Designing a nanobody against a Hyphomicrobiales plasmid stabilization protein

The nanobody covered the N-terminal strand of this Hyphomicrobiales plasmid stabilization protein and the helical surface beside it. All structures and outcomes here were computer predictions, untested by experiment.

Target: MRSIRVSRTFNDQLNALLAYGEERFGRAVAEEKKTLVYAIIRDHLAWFPASHIRDPELGLHFYPVTHTPFTLVYDFDEAELRIHFVLHQRADRGSLDPGDVAW

Starting nanobody: QVQLVESGGGSVQAGGSLRLSCAASGVTGSIHAMGWFRQAPGKQREFVAAIKVAVGSTYYADSVKGRFTITRDNAKNTMYLQMDSLKPEDTAVYYCNARIELNPFRYKSYWGQGTQVTVSS

In silico complex, binder last:
């Protein structure tokens, strides 16, 4: 099994997205989306991290989480899965700076 | 120091059974998952079975489904692999693996030294 790191930036972004979702759609919906995001990280990407699109300019993978409006931004090697960011699917990806990640 | 110690390896004839054990010690965080991987000579290490500790869910490679059973004794931090209907293709070094939550941002993977399983025709 790969080791897993999630960035502090990812954690802050996810908390902000879930807080907005809770205010608009209620707590039960927000908790369900949180559960789906962590399940994808721990149970899918940790095993099959190459299963989706890599952006060659950024050197990062983008994985849209089914049944959520969220996209995970990550990299990996044989030993470790590293989650950098989580974005809303409507976010402007052109403004994404890989250097903005805090670990 | 986290240590994983495998035991129960050995030689058996095809159709036989073995039970592997993995004892975890020195764990200061919570164990998120434990599992077994194997490596035959000249091949890449491959997944065999895993158990998610909190919910008890189990997962198996297709090649071992119905023949192998993974279990865990929570009180002893010990995981077992019951291997039945063994085939020569199951011959490999078997590695215990654990993913341990050190903090909310980091899950670290640890490996045992391995135990040899040999299945002869």
């Amino acid at each position: 099994m790969r080791s897993i790191r999630v960035s502090r930036t990812f954690n802050d972004q996810l908390n902000a997205l879930l807080a907005y979702g809770e205010e608009r759609f209620g707590r039960a919906v927000a908790e369900e989306k949180k559960t789906l995001v962590y399940a994808i990280i721990r149970d899918h990407l940790a095993w099959f991290p190459a299963s989706h699109i890599r952006d060659p300019e950024l050197g990062l993978h983008f994985y849209p989480v089914t049944h959520t409006p969220f996209t995970l931004v990550y990299d990996f090697d044989e030993a470790e899965l590293r989650i950098h960011f989580v974005l809303h699917q409507r976010a402007d990806r052109g403004s994404l700076d890989p250097g903005d990640v805090a670990w | 120091q986290v240590q994983l110690v495998e035991s129960g390896g050995g030689s058996v004839q095809a159709g036989g059974s073995l039970r592997l054990s993995c004892a975890a010690s020195g764990v200061t965080g919570s164990i998120h998952a434990m599992g077994w991987f194997r490596q035959a000579p000249g091949k890449q290490r491959e997944f065999v079975a895993a158990i998610k500790v909190a919910v008890g869910s189990t997962y198996y490679a297709d090649s071992v489904k119905g023949r192998f059973t993974i279990t865990r004794d929570n009180a002893k931090n010990t995981m077992y692999l019951q291997m039945d209907s063994l085939k020569p293709e199951d011959t490999a070094v078997y590695y215990c693996n654990a993913r341990i939550e050190l903090n909310p941002f980091r899950y670290k993977s640890y490996w045992g030294q391995g135990t040899q399983v040999t299945v002869s025709s």

Numbering is sequential along each chain, with no antibody scheme. Initially, the binder's CDR3 paired with the target's strand, F105 bonding backbone to backbone with V6, and Y107 with I4. The binder's A33, F37, N97 and R99 surrounded target M1, while its F37 and F47 met target W47. Each step mutated the template, meaning the best design so far, and only improvements were carried forward. Mutated positions always belong to the binder.

Step 1 combined R99→M, F105→W and Y107→R. The variant's predicted affinity came out far behind the template's, with no reliable pose. R99 had hydrogen-bonded to the backbone of target R2, which a methionine side chain cannot do, and arginine at 107 would have faced target R42. Either could have hurt, as could the bulkier ring at 105.

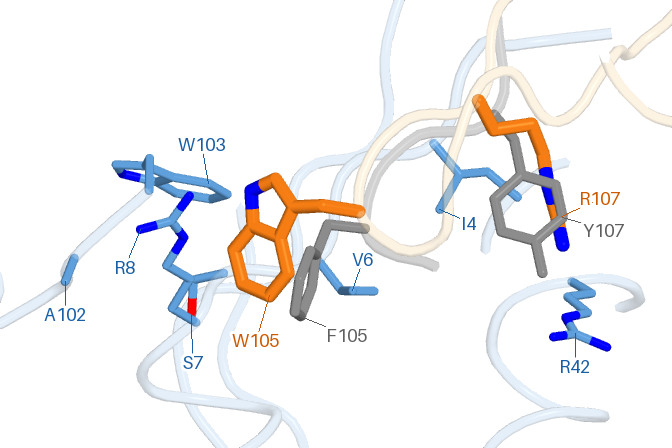
F105→W and Y107→R overlaid on the template's pose near target I4, V6, R8 and R42, with old side chains gray, new ones orange and target residues blue. Dashes in these pictures mark polar contacts in a single prediction; the text counts only contacts that most of the models share.

In step 2, S109→Q yielded a much looser predicted binder that could not be placed confidently. Serine had sat against target S3 and hydrogen-bonded to the backbone of M1. Glutamine was probably too long for a spot so close to the strand.

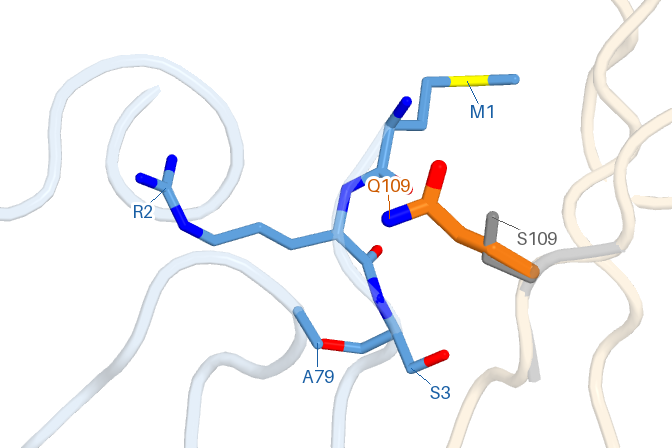
S109→Q overlaid on the template's pose beside target M1, R2 and S3.

Step 3 made N97→L, F105→L and S109→R, and predicted affinity fell sharply. No dependable pose emerged. Leucine could not keep N97's hydrogen bond to the target M1 backbone, and arginine put another long side chain at 109, but their effects could not be separated.

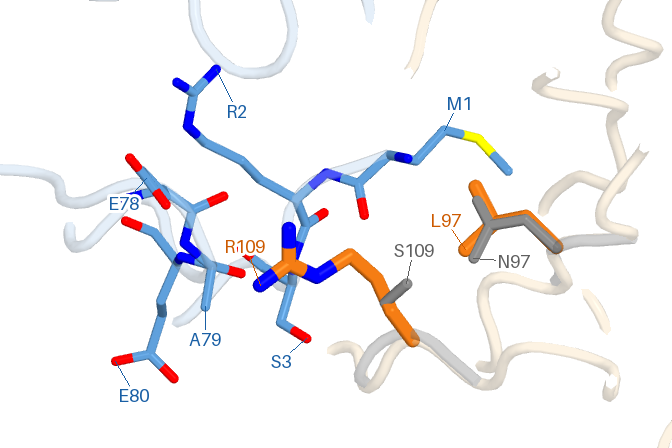
S109→R and N97→L overlaid on the template's pose near target M1, R2 and S3.

Step 4 was R106→Y, whose predicted affinity came out far ahead of the template's. Arginine had placed a positive charge near target R5, whereas tyrosine packed against that residue. The gain likely came from replacing repulsion with an aromatic face, a good partner for arginine. Y106 was carried forward.

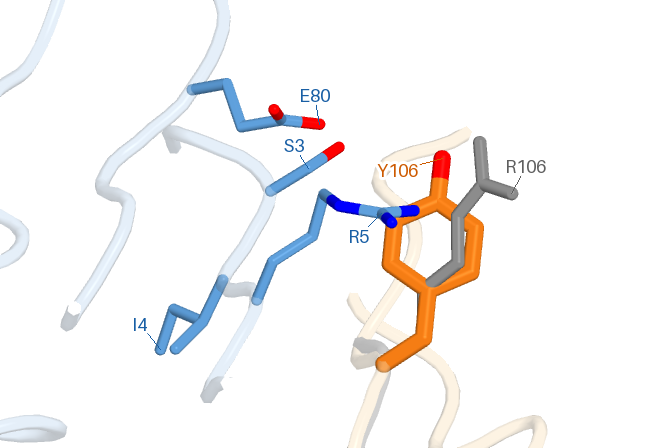
R106→Y beside target S3, R5 and E80.

In step 5, A33→G, N97→A and Y107→W yielded a tighter predicted binder. Tryptophan gave up tyrosine's hydrogen bond to target R42 but kept the backbone pairing and packed against I4, Y38, I41 and R42. Glycine withdrew from target M1, while alanine still packed on it without asparagine's hydrogen bond. The binder's S109 also gained backbone bonds to target R2 and S3. All three entered the template, sharing the credit.

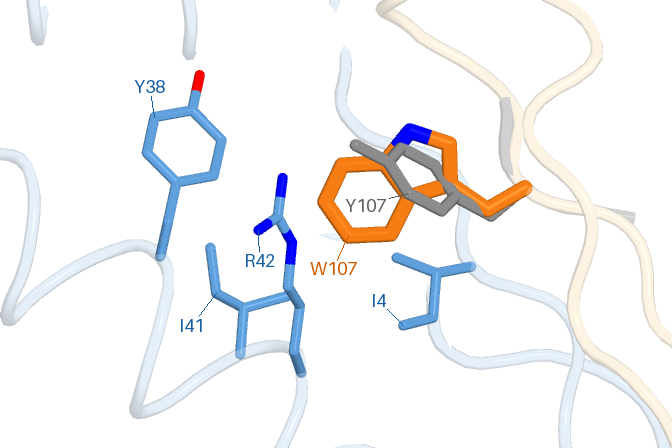
Y107→W among target I4, Y38, I41 and R42.

With K52→T, P104→F and Y106→A in step 6, predicted affinity dropped steeply and the pose became uncertain. Lysine had rested on target D43 and tyrosine on R5, so shortening both plausibly cost useful contact. Proline had only grazed target V6, though it may have helped shape the loop.

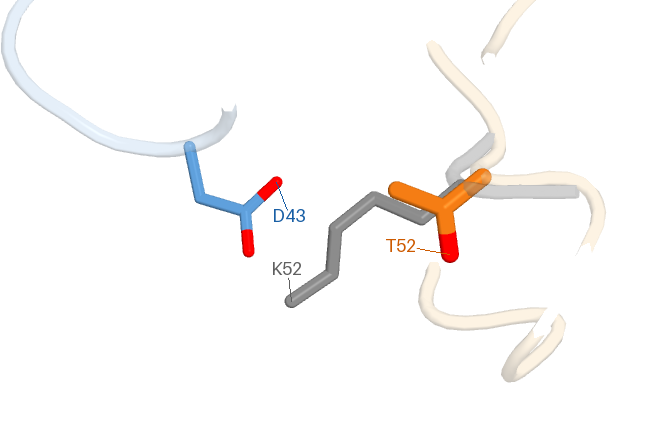
K52→T overlaid on the template's pose next to target D43.

Step 7 tried G33→A, F105→Y and Y106→K. Predicted affinity came out well behind, without a trustworthy pose. Lysine would have returned a positive charge to the neighborhood of target R5. That made it the natural suspect, although the added methyl at 33 and hydroxyl at 105 were not tested alone.

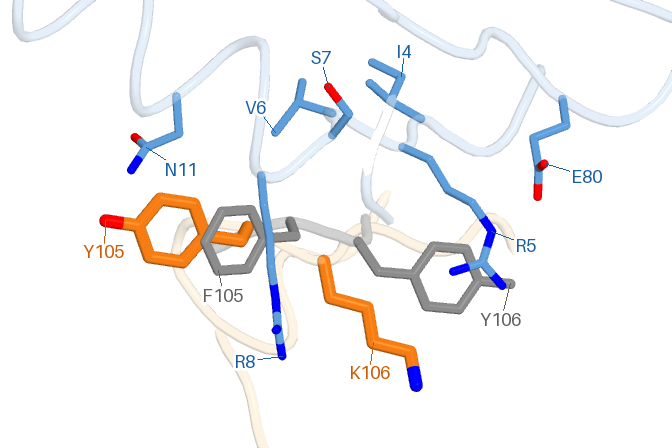
F105→Y and Y106→K overlaid on the template's pose near target R5, V6, R8 and N11.

In step 8, G33→R, F105→M and Y106→S yielded a far looser predicted binder, again with no settled position. The rings that had covered target R5, V6, R8 and N11 were gone, and a large charged side chain may have crowded target M1.

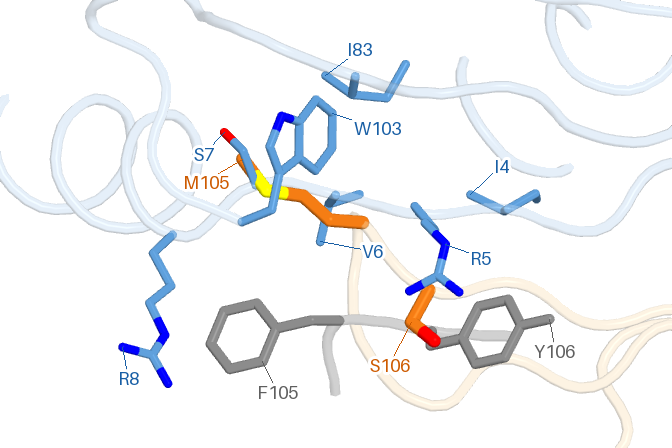
F105→M and Y106→S overlaid on the template's pose near target R5, V6 and R8.

Step 9 made G35→V, A97→S and F105→Q, and predicted affinity decreased. Glutamine kept the pairing with target V6 but lost phenylalanine's packing on R8 and N11. Valine reached target M1 and W47, yet the binder's residues 97, 109 and 111 all stopped packing on M1. The new contacts apparently did not repay those losses.

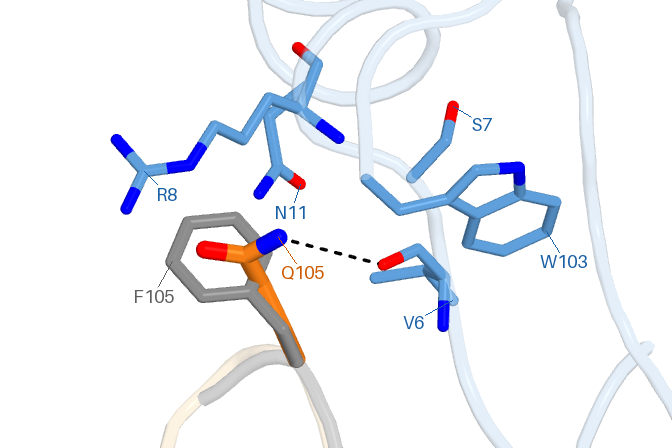
F105→Q beside target V6, R8 and N11.

Step 10 was K108→T, and its predicted affinity came out far behind. Lysine had hardly reached target S3, whereas threonine hydrogen-bonded to it, and the binder's Y106 gained packing there too. These contacts did not explain the drop.

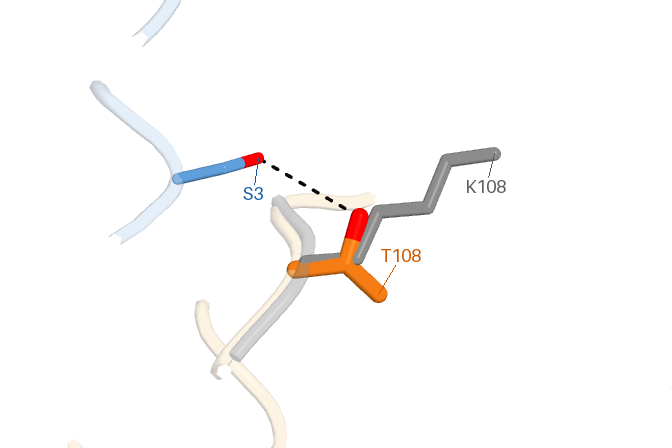
K108→T next to target S3.

In step 11, G35→I, K52→Y and W107→Y yielded a much looser predicted binder. Y52 hydrogen-bonded to target W47, but Y107 touched only I4, losing tryptophan's reach to Y38, I41 and R42. Isoleucine packed on target M1 and W47 while the binder's A97 and S109 lost their packing on M1, suggesting that bulk at 35 displaced it.

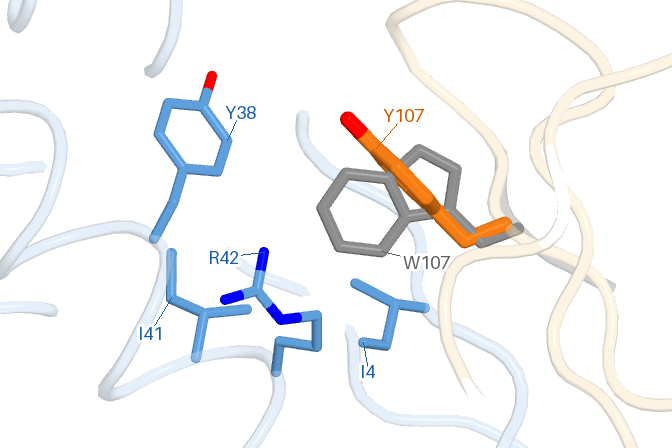
W107→Y among target I4, Y38, I41 and R42.

After R99→G, Y106→K and S109→P in step 12, predicted affinity fell heavily and no convincing pose remained. Glycine removed the side chain that had spanned target M1, R2 and I4, and lysine again faced R5. Proline also lacks the backbone NH with which residue 109 could bond to the target's strand.

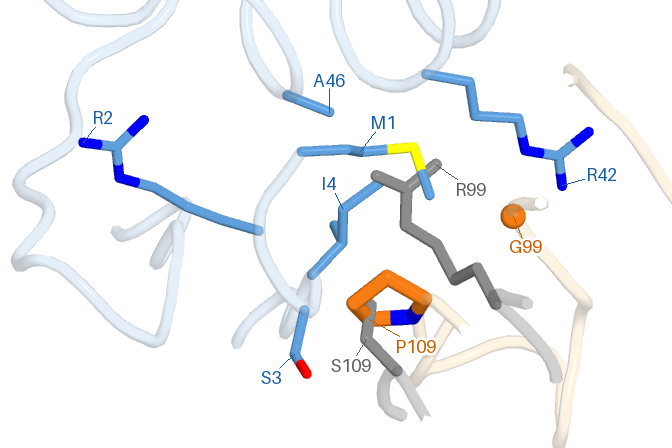
S109→P and R99→G near target M1, R2, S3 and I4.

Step 13 combined H32→Y, W107→Y and S109→A, and predicted affinity came out ahead. Y32 packed on target R42 as histidine had. Unlike in step 11, Y107 both packed on and hydrogen-bonded to R42. Alanine lost several of serine's hydrogen bonds but kept its backbone bond to target S3 and its packing on M1, and the binder's Y106 gained contact with S3. Flanking R42 with tyrosines may have helped, though no mutation was isolated. This became the template.

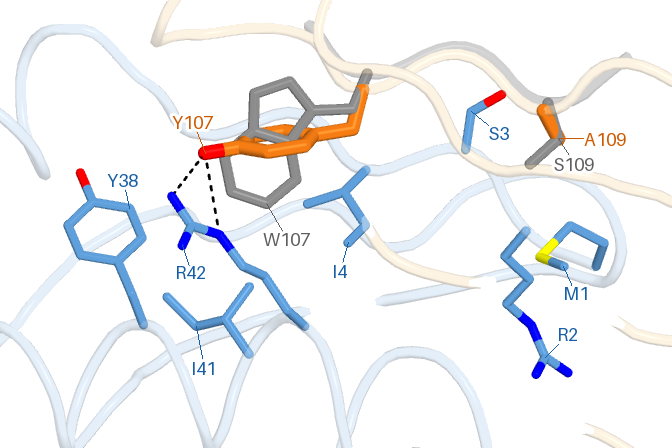
W107→Y and S109→A near target M1, S3, I4 and R42.

In step 14, F105→L yielded a binder predicted to be about equivalent to the template. Leucine kept the backbone pairing and the packing on target V6 and N11, losing R8, while the binder's Y106 slipped off S3. A ring therefore seemed dispensable here, but with no gain, F105 stayed.

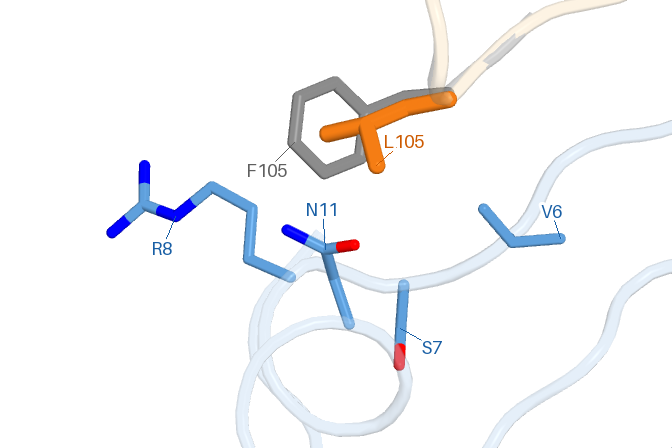
F105→L beside target V6, R8 and N11.

With A97→L, F105→I and Y107→N in step 15, predicted affinity decreased greatly and the pose was unreliable. Leucine may have crowded target M1, and asparagine was probably too short to cover I4 and R42 as tyrosine had.

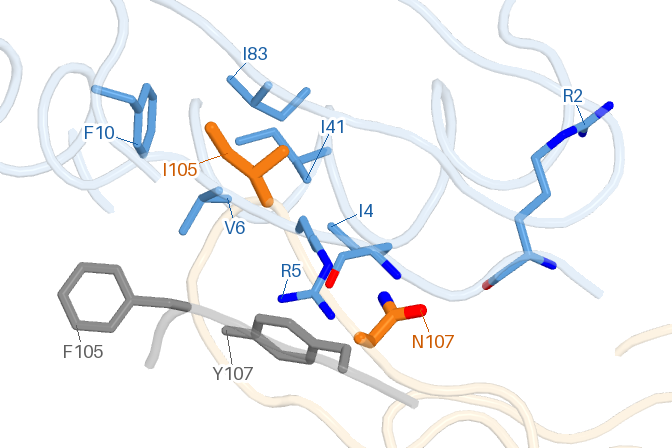
F105→I and Y107→N overlaid on the template's pose near target I4, V6 and I41.

Step 16 tested G35→L alone, and predicted affinity came out behind. Unlike glycine, leucine packed on target M1 and W47. Although the binder's K52 also gained contact with W47, its F47 lost that residue and its Y59 lost target F48. Filling this space seemed to disturb neighboring contacts, as in steps 9 and 11.

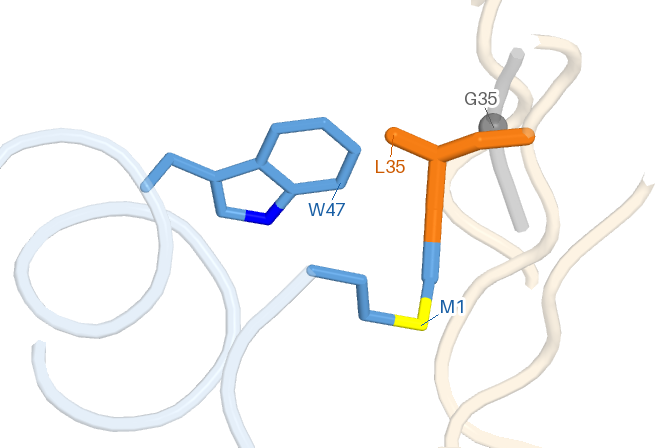
G35→L beside target M1 and W47.

In step 17, A97→V yielded a looser predicted binder. Both residues packed on target M1, so the contacts gave no clear reason. Valine's branched side chain may simply have fitted less well.

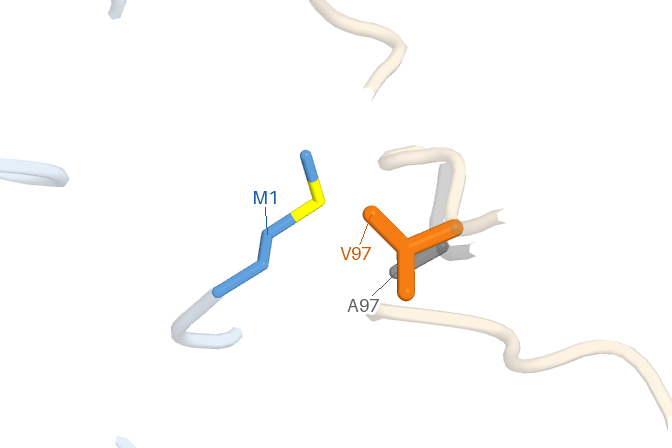
A97→V against target M1.

Step 18 made A98→D, Y107→F and K108→N, and predicted affinity decreased. Phenylalanine kept target I4 but lost both the hydrogen bond and the packing on R42, suggesting a role for tyrosine's hydroxyl. Aspartate, like alanine, only brushed target M1, and asparagine added a hydrogen bond to S3. Their shares in the decline were unclear.

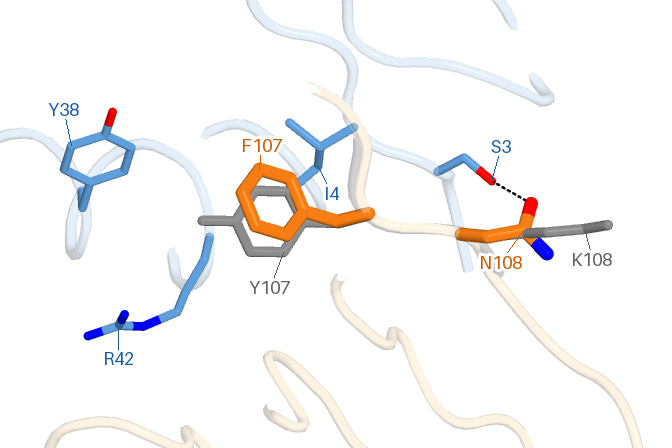
Y107→F and K108→N near target S3, I4, Y38 and R42.

The best design overall came from step 13 and carried H32→Y, A33→G, N97→A, R106→Y and S109→A. It had a confidently modelled interface and was predicted to bind far better than the starting nanobody.

Final nanobody: QVQLVESGGGSVQAGGSLRLSCAASGVTGSIYGMGWFRQAPGKQREFVAAIKVAVGSTYYADSVKGRFTITRDNAKNTMYLQMDSLKPEDTAVYYCAARIELNPFYYKAYWGQGTQVTVSS

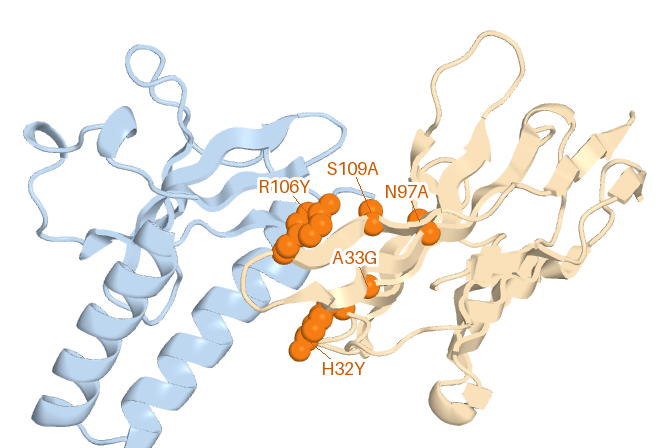
The final complex, with the target pale blue, the binder pale orange and side chains that differ from the start as orange spheres.

For this target, the predictions favored a CDR3 that paired with the N-terminal strand through binder positions 105, 107 and 109. Position 105 suited phenylalanine or leucine over target V6 and N11, and 106 suited tyrosine against target R5, the clearest single gain. Position 107 did best with a large aromatic reaching target I4 and R42, either tryptophan or a hydrogen-bonding tyrosine. The best design also set Y32 on target R42, R99 across M1 and I4, K52 on D43, and F37, F47 and Y59 around W47.

Around target M1, the predictions favored small binder residues: glycine at 35, alanine at 97, and alanine or serine at 109, with glycine at 33 supported only in combination. They argued against extra bulk there, positive charge facing target R5, and replacing the binder's K108, even when the substitute gained a hydrogen bond.